Engineer: The target is a thioesterase domain-containing protein from core chlorophytes: MASLFPAIIGSRFPGTVYASQTLRFRAPALVGQAVTATVTVQRVSGRRVTFATSVVAAGSGQVLVDGEALALLPRE

The starting antibody Fv, numbered sequentially along each chain, is: VH: QVQLVQSGAEVKKPGASVKVSCKASGYTSELSPFGWFRQAPGQGLEWIGDIIPIYNAINYNEIFKGKATMTADTSTNTAYMELSSLRSEDTAVYYCSRTGGEVGYLYWGQGTLVTVSS VL: DIQMTQRPDSLSASVGDRVTMSCKSSQSLYFVHTRENELTWYQQKPGQPPKLLIYWGSNRYSGVPDRFSGSGSGTDFTFTISSLQPEDIATYYCQNDLQFPLTFGQGTKVEIK

Co-folded model of the target and the binder:
């Protein structure tokens, strides 16, 4: 599930380096459960972008995993 | 060229509110925040917070939470900062600024003097 | 919060003098993923907004005269004007650009004798 975040970030911001990720497991996921991964910009400082990241159960909207990702924009 | 034009000077009484605007022109990245800074007469600079308008991502310096409220309008490329419950110690020049990508806060508005007097 | 301490608070020098000032941070400003020190120097002339001169501790922004330079790393930084000019009368600020809250030194005011 957490591997979705680098893919989303890399797609939206090509050339970024995925530097770190924190994870908090809020609830167990069921086998075969549909989920939605979300990545939201929270802070930008220079080349550093911090994203709020979450995985929620598709039907209920229950948060299964949340955390923060740090990515580095390419040099200009 | 990137330019930031702020609204004009304000004179307010204690307890009032003021809303300062900052209109940007020229190209900046969608990730470039509008930063707000305070400088009291004869004093140094303080960071109030920043806003990234497209994402409505707002970060406050803790000492300004409850005092400052930042908003933005992406259609007009304009950031706003509202100061509430004004006191005489809120008298200062307030600057808006935008980052120049990796170099930090590069573009600055002309400043807005807010005077709070009885 | 990262505290920024500048010295001296003010200085007076003659045109042509070499001027130096220091900036110390309470925590290292070195960021391992970029390998840069996230320290910025600004010049502020009376009645004007700040002007960015130096970023990443030592990188001069485009169009900034060669007489302005920055050096140091970690917690200890130095700003130098190699030959002071009359137009360099200003207050100079260092800024933590590593983490929120963004913080400034109290400034070093430079005057001409």
């Amino acid at each position: 599930m957490a591997s979705l975040f680098p893919a989303i970030i890399g797609s939206r911001f090509p050339g970024t380096v995925y530097a770190s990720q924190t994870l908090r497991f809020r609830a167990p996921a069921l086998v075969g459960q549909a989920v939605t991964a979300t990545v939201t910009v929270q802070r930008v400082s220079g080349r550093r972008v911090t994203f709020a990241t979450s995985v929620v159960a598709a039907g209920s909207g229950q948060v299964l995993v949340d955390g923060e990702a740090l990515a580095l924009l390419p040099r200009e | 060229q990137v330019q930031l034009v702020q609204s004009g000077a304000e004179v307010k009484k204690p307890g009032a509110s003021v809303k300062v605007s900052c209109k940007a022109s020229g190209y900046t990245s969608e990730l470039s925040p509008f930063g707000w800074f305070r400088q009291a007469p004869g004093q140094g600079l303080e960071w109030i917070g920043d806003i990234i308008p497209i994402y409505n991502a707002i970060n406050y310096n803790e000492i300004f939470k409850g005092k400052a409220t930042m908003t933005a309008d992406t259609s007009t490329n304009t950031a706003y900062m509202e100061l509430s419950s004004l006191r005489s110690e809120d008298t200062a020049v307030y600057y808006c600024s935008r980052t120049g990508g990796e170099v930090g806060y590069l573009y600055w508005g002309q400043g807005t003097l807010v005077t709070v007097s009885s | 919060d990262i505290q920024m301490t500048q010295r001296p608070d003010s200085l007076s020098a003659s045109v042509g003098d070499r001027v130096t000032m220091s900036c110390k941070s309470s925590q290292s400003l070195y960021f391992v993923h970029t390998r840069e020190n996230e320290l910025t120097w600004y010049q502020q002339k009376p009645g004007q907004p700040p002007k960015l001169l130096i970023y990443w501790g030592s990188n001069r922004y485009s169009g900034v005269p060669d007489r302005f330079s920055g050096s140091g790393s970690g917690t200890d930084f130095t700003f130098t004007i190699s030959s002071l000019q009359p137009e360099d009368i200003a207050t100079y600020y260092c800024q933590n650009d590593l983490q929120f809250p963004l913080t400034f030194g109290q400034g070093t005011k430079v005057e001409i004798k």

Analyst: All structures and outcomes here are computed predictions, with no experiment behind them.

Engineer: The first mutant is heavy E30D + heavy E102Y. What happens?

Analyst: Heavy E30 forms a salt bridge with target R12, and heavy E102 lies against target R47. The pair is predicted to be severely damaging. No reliable binding pose emerges, so neither substitution can be singled out.

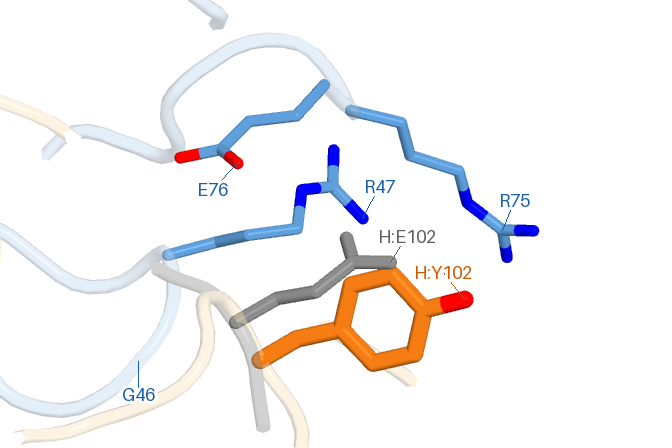
Heavy E102Y beside target G46, R47, R75 and E76, with the old side chain gray, the new one orange and target residues blue. Each close-up shows one of several predicted models, with close polar atoms joined by dashes; some don't hold up in repeat predictions, and the text doesn't count them.

Engineer: What about heavy I52W + heavy E102N + light D97S?

Analyst: Heavy I52 touches target R43 and V44, heavy E102 touches target R47, and light D97 makes backbone hydrogen bonds to target S45 and R48. The prediction is severe damage, with no dependable pose. Tryptophan may be too bulky there, but three simultaneous changes obscure the cause.

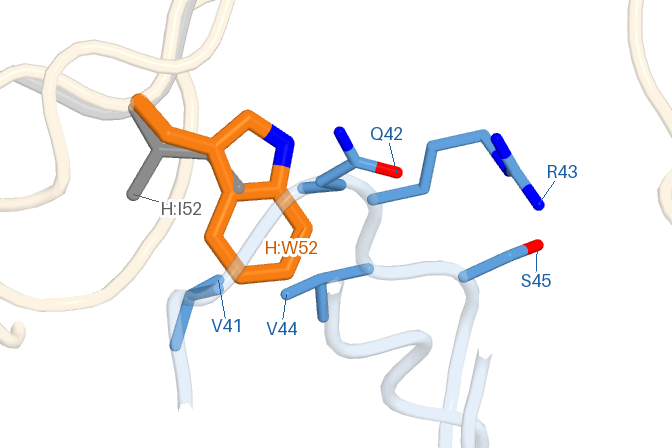
Heavy I52W, overlaid on the parent's pose, near target V41 through S45.

Engineer: And heavy G101R + light H33K?

Analyst: Heavy G101 grazes target G46, while light H33 rests on target A19. These are predicted to be tolerated, without gain, so the parent stays. The arginine hydrogen-bonds to the backbone of target P74 and touches E76, and the lysine reaches target A19 and L70. Extra contacts need not improve a design.

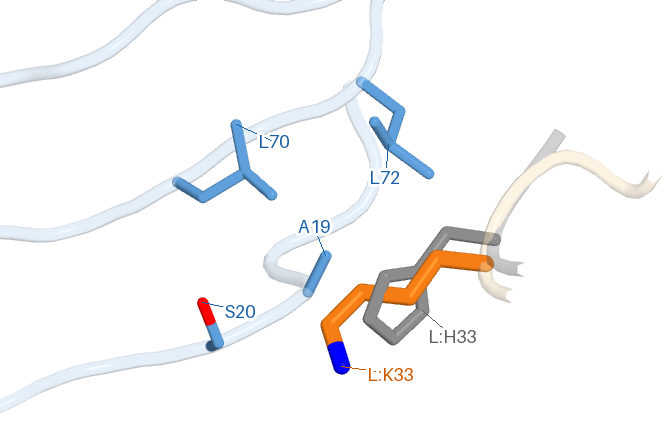
Light H33K with target A19, S20, L70 and L72.

Engineer: What does light D97S do alone?

Analyst: The aspartate bonds to target S45 and R48 through its backbone. Serine is predicted to be tolerated, though it is not adopted. Both bonds survive, probably because they need no particular side chain. That points toward the heavy substitutions in the earlier triple mutant.

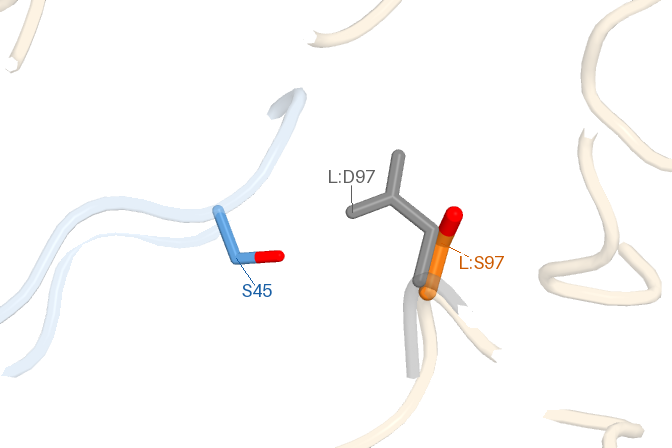
Light D97S next to target S45.

Engineer: How does heavy L31F fare?

Analyst: Heavy L31 sits among target F13, V41, V44 and L73, a hydrophobic patch. Phenylalanine is predicted to be damaging. The pose changes, and the ring lies against target L73 and P74, suggesting that it cannot fit where the branched leucine does.

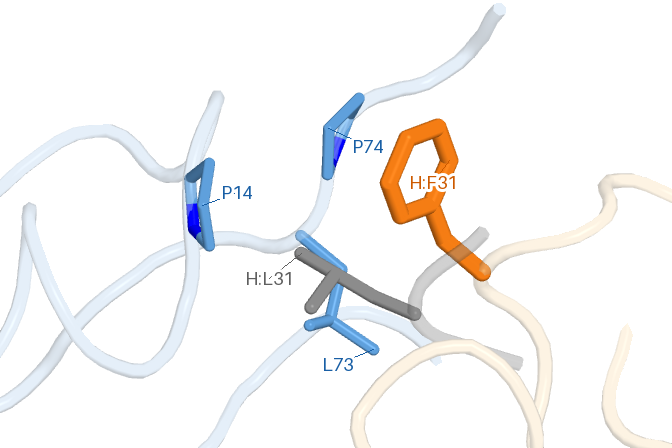
Heavy L31F near target P14, L73 and P74, with the old binder overlaid on the new pose.

Engineer: Next is heavy N59D + light L98W.

Analyst: Heavy N59 hydrogen-bonds to the backbone of target Q42 and touches R43, while the light L98 backbone bonds to target R48. This mutant is predicted to be damaging. The aspartate gains a salt bridge with target R43 but loses the Q42 bond, and the tryptophan adds packing against target R48. Losing asparagine's hydrogen-bond donor may be the cost, although that change is not isolated.

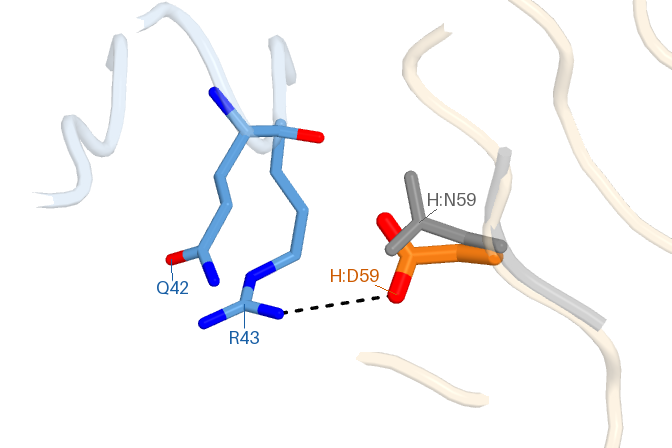
Heavy N59D with target Q42 and R43.

Engineer: What about light N59R + light D97Y?

Analyst: Light N59 has no consistent target contact, and light D97 has its backbone bonds to target S45 and R48. The combination is predicted to be advantageous and becomes the parent. The tyrosine keeps the R48 bond, lies across target S45 and G46, and hydrogen-bonds to the G46 backbone. The arginine finds no steady partner, so the ring is the likelier contributor, without proof.

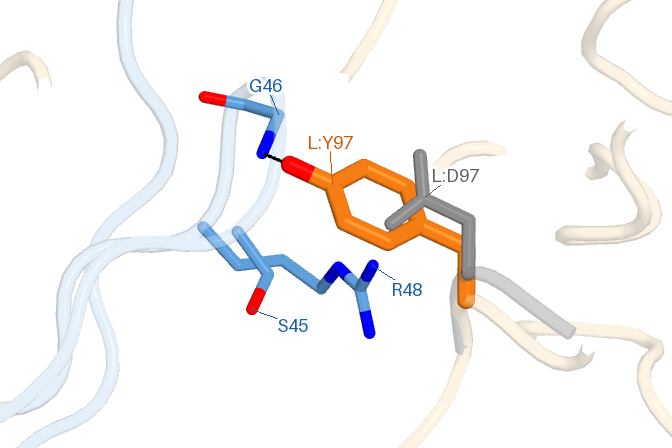
Light D97Y with target S45, G46 and R48.

Engineer: On that parent, what does heavy G101M + light L98E do?

Analyst: Heavy G101 only brushes target G46, and light L98 bonds through its backbone to target R48. The prediction is that they are damaging. Methionine reaches target E76 and glutamate forms a salt bridge with target R48. However, heavy E30 and Y55 lose their bonds to target R12, and heavy L31 leaves target V41. Those losses may outweigh the local gains.

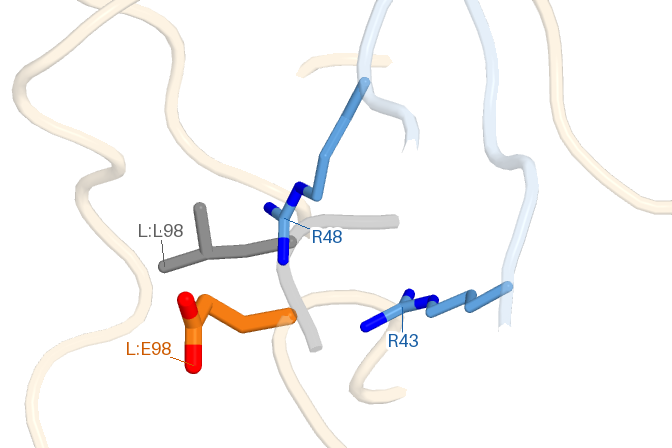
Light L98E with target R43 and R48.

Engineer: And heavy E102P alone?

Analyst: Heavy E102 now touches target R47 and E76, bonding to the E76 backbone despite their like charges. Proline is predicted to be severely damaging in this parent. No trustworthy pose remains, so contacts cannot explain why.

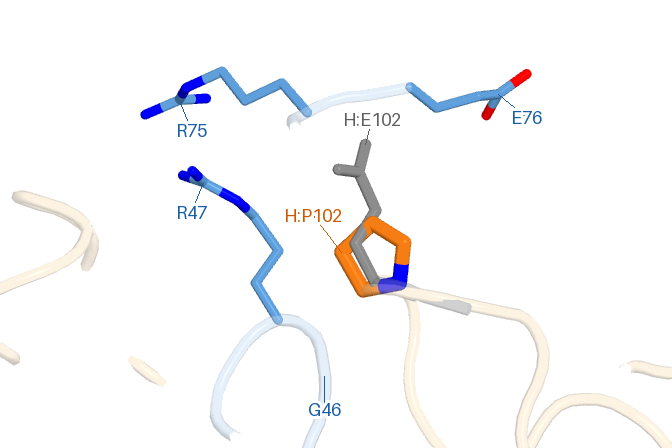
Heavy E102P, overlaid on the parent's pose, near target G46, R47, R75 and E76.

Engineer: How about heavy Y55W + heavy N59E + light E36Q?

Analyst: Heavy Y55 hydrogen-bonds to target R12 and touches V41, heavy N59 engages target Q42 and R43, and light E36 pairs with target R75. Severe damage is predicted, and the pose becomes uncertain. Disturbing several polar interactions at once is a plausible cause.

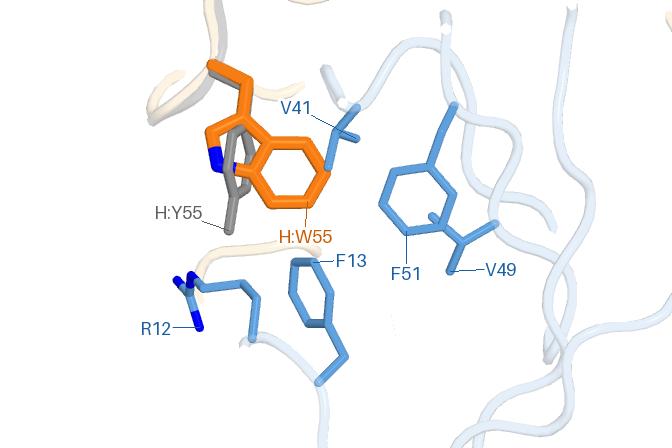
Heavy Y55W, overlaid on the parent's pose, near target R12, F13, V41, V49 and F51.

Engineer: What happens with heavy Y55I + heavy G101N?

Analyst: The tyrosine contacts target R12 and V41, and the glycine skims target G46. This pair is also predicted to be severely damaging, leaving no credible pose. Isoleucine cannot supply tyrosine's hydrogen bond, but the asparagine could equally be responsible.

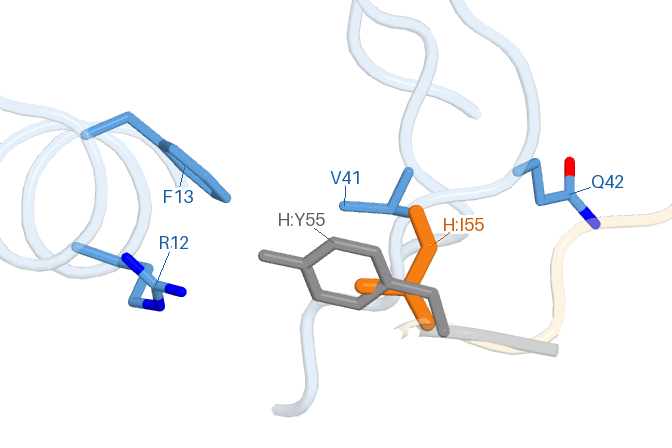
Heavy Y55I, overlaid on the parent's pose, near target R12, F13, V41 and Q42.

Engineer: Next is heavy E102P + light F31H + light E36D.

Analyst: Heavy E102 lies against target R47 and E76, light F31 against target R48 and L70, and light E36 forms a salt bridge with target R75. Together the substitutions are predicted to be advantageous, and all three carry forward. Proline keeps the contact with target R47, histidine with R48 and aspartate with R75, while light H33, T34 and W56 gain packing.

Removing an acid near target E76 may help, but proline alone does that too and fares badly. Its effect evidently depends on one or both light substitutions, in a way the contacts do not explain.

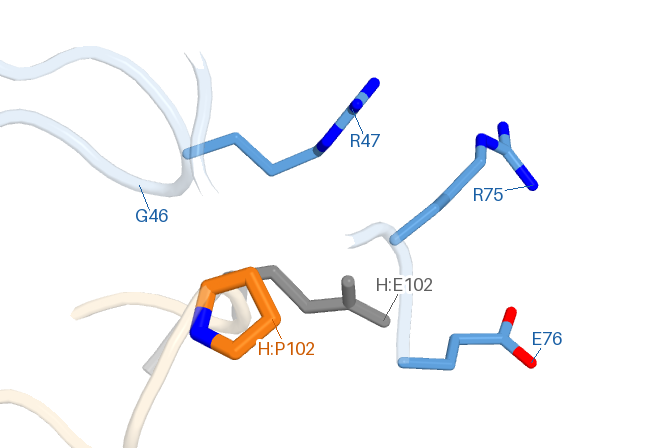
Heavy E102P with target G46, R47, R75 and E76.

Engineer: What about heavy I54D + light R59K + light Y97T?

Analyst: Heavy I54 has no stable contact. Light R59 now pairs with target E76 near the like-charged R75, and light Y97 covers target S45 and G46. The mutant is predicted to be tolerated, leaving the parent in place. Neither aspartate nor lysine steadily engages the target, and threonine makes backbone bonds to target S45 and R48, so the ring seems dispensable here.

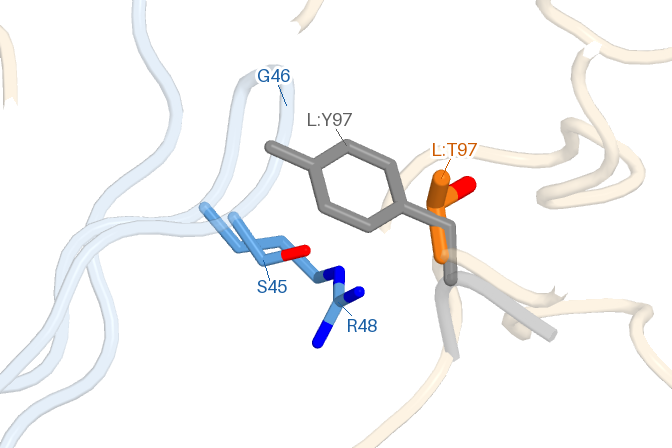
Light Y97T with target S45, G46 and R48.

Engineer: And heavy G101L?

Analyst: The glycine scarcely reaches target G46. Leucine is predicted to be advantageous and joins the parent. It nestles against target V44 and L73, while heavy P33 gains contact with target V44 and light H33 with target S20. As a lone substitution it earns the credit, probably by burying more of the hydrophobic patch. The earlier arginine and methionine reach toward target E76 instead.

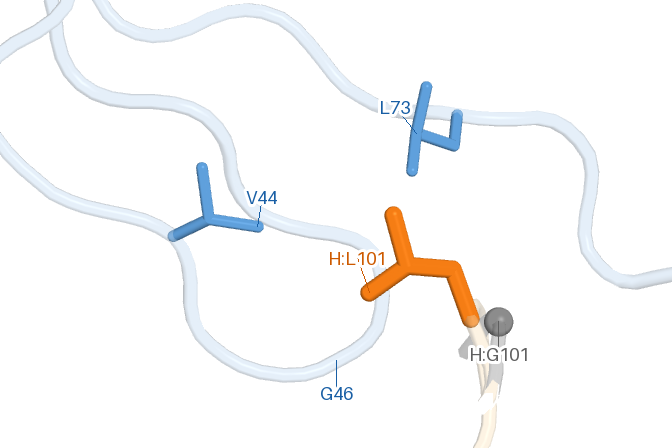
Heavy G101L with target V44, G46 and L73.

Engineer: How does light R59Q + light Y97Q + light L98M fare?

Analyst: Light R59 sits near target R75, light Y97 covers target S45 and G46, and light L98 bonds to target R48. The set is predicted to be tolerated, and the parent is retained. Light Q59 has no regular contact, light Q97 bonds to target S45 and R48, and methionine keeps the backbone bond to R48. Preserved backbone bonding may explain the unchanged result.

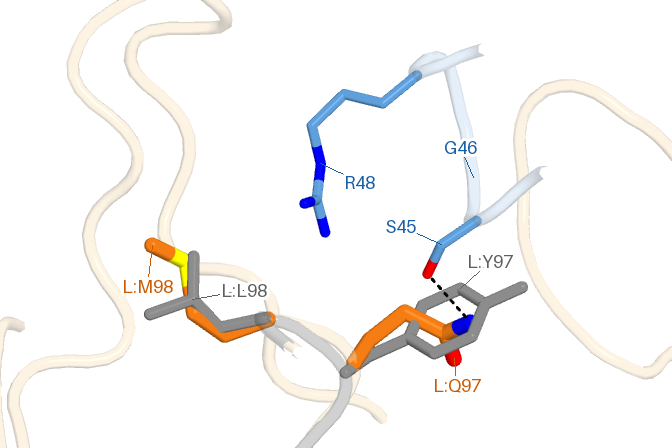
Light Y97Q + light L98M with target S45, G46 and R48.

Engineer: What does light Y97V do alone?

Analyst: The tyrosine lies over target S45 and G46 and bonds to G46 and R48. Valine is predicted to be tolerated but does not replace it. Backbone bonds to target S45 and R48 apparently suffice without the ring in this parent.

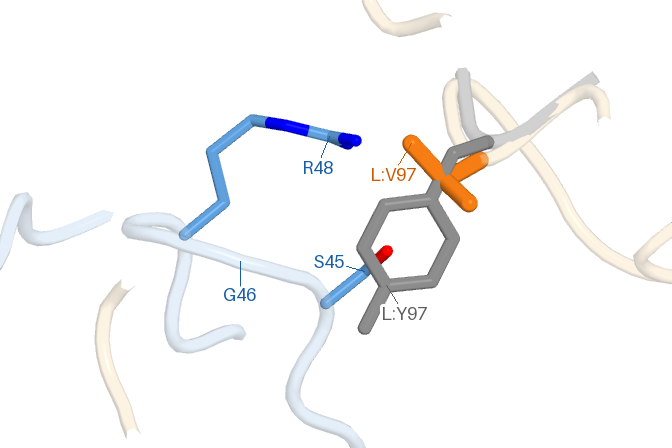
Light Y97V with target S45, G46 and R48.

Engineer: And light T34D + light R59N + light Y97L?

Analyst: Light T34 touches target R48 and L72, light R59 is near target R75, and light Y97 rests on target S45 and G46. The combination is predicted to be damaging. Aspartate gains salt bridges with target R47 and R48, leucine makes the usual backbone bonds, and asparagine has no steady partner, but heavy L101 loses target V44. That loss, or the cost of stripping water from a charge, may outweigh the bridges.

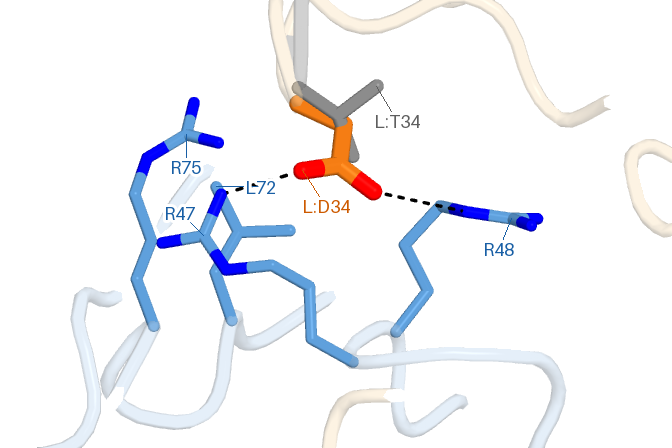
Light T34D with target R47, R48, L72 and R75.

Engineer: What about heavy N59Y + heavy L101Q + light T34I?

Analyst: Heavy N59 bonds to the target Q42 backbone, heavy L101 touches target V44 and L73, and light T34 meets target R48 and L72. The prediction is severe damage, with no reliable pose. A polar glutamine at the hydrophobic patch or loss of the asparagine's bond could each contribute.

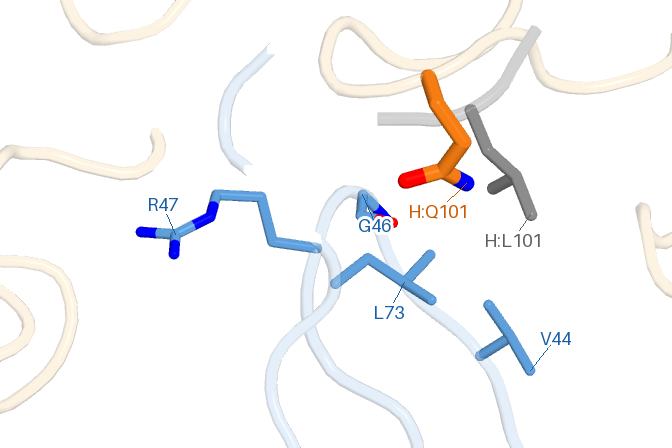
Heavy L101Q, overlaid on the parent's pose, near target V44, G46, R47 and L73.

Engineer: Which design is best overall?

Analyst: It carries heavy G101L + E102P and light F31H + E36D + N59R + D97Y. It is predicted to be far better than the start, with a confidently modelled interface: VH: QVQLVQSGAEVKKPGASVKVSCKASGYTSELSPFGWFRQAPGQGLEWIGDIIPIYNAINYNEIFKGKATMTADTSTNTAYMELSSLRSEDTAVYYCSRTGLPVGYLYWGQGTLVTVSS VL: DIQMTQRPDSLSASVGDRVTMSCKSSQSLYHVHTRDNELTWYQQKPGQPPKLLIYWGSRRYSGVPDRFSGSGSGTDFTFTISSLQPEDIATYYCQNYLQFPLTFGQGTKVEIK

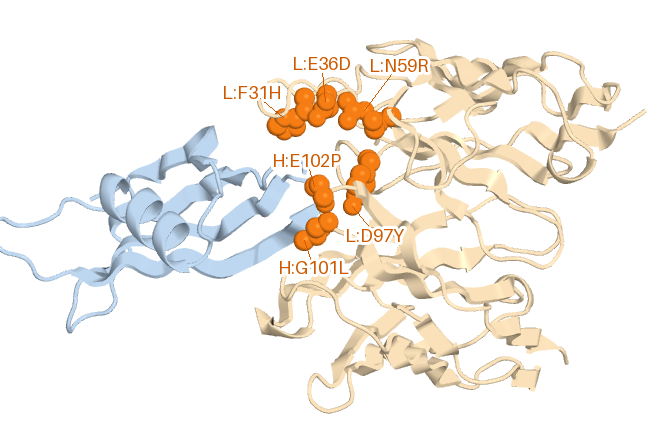
The final complex, with the target pale blue, the binder pale orange and side chains that differ from the start as orange spheres.

Engineer: So what does this target want from a binder?

Analyst: The predictions favor leucines at heavy 31 and 101, covering the patch around target F13, V41, V44 and L73. Beside them, they favor keeping hydrophobic heavy I52, aromatic heavy Y55 and heavy N59, which donates a bond to the target Q42 backbone, although those three change only in combinations.

Around target R47, R48 and R75, they favor acids at light 36 and 38, with packing from light H31, T34 and W56. Light 97 and 98 bond largely through their backbones, and light 97 accepts varied side chains.

They disfavor phenylalanine at heavy 31, and proline at heavy 102 without the accompanying light changes. Mutants with an amide side chain at heavy 101 also fare badly, though never as lone substitutions. Extra salt bridges to the target's arginines bring no predicted benefit when existing hydrogen bonds or hydrophobic packing are lost in exchange.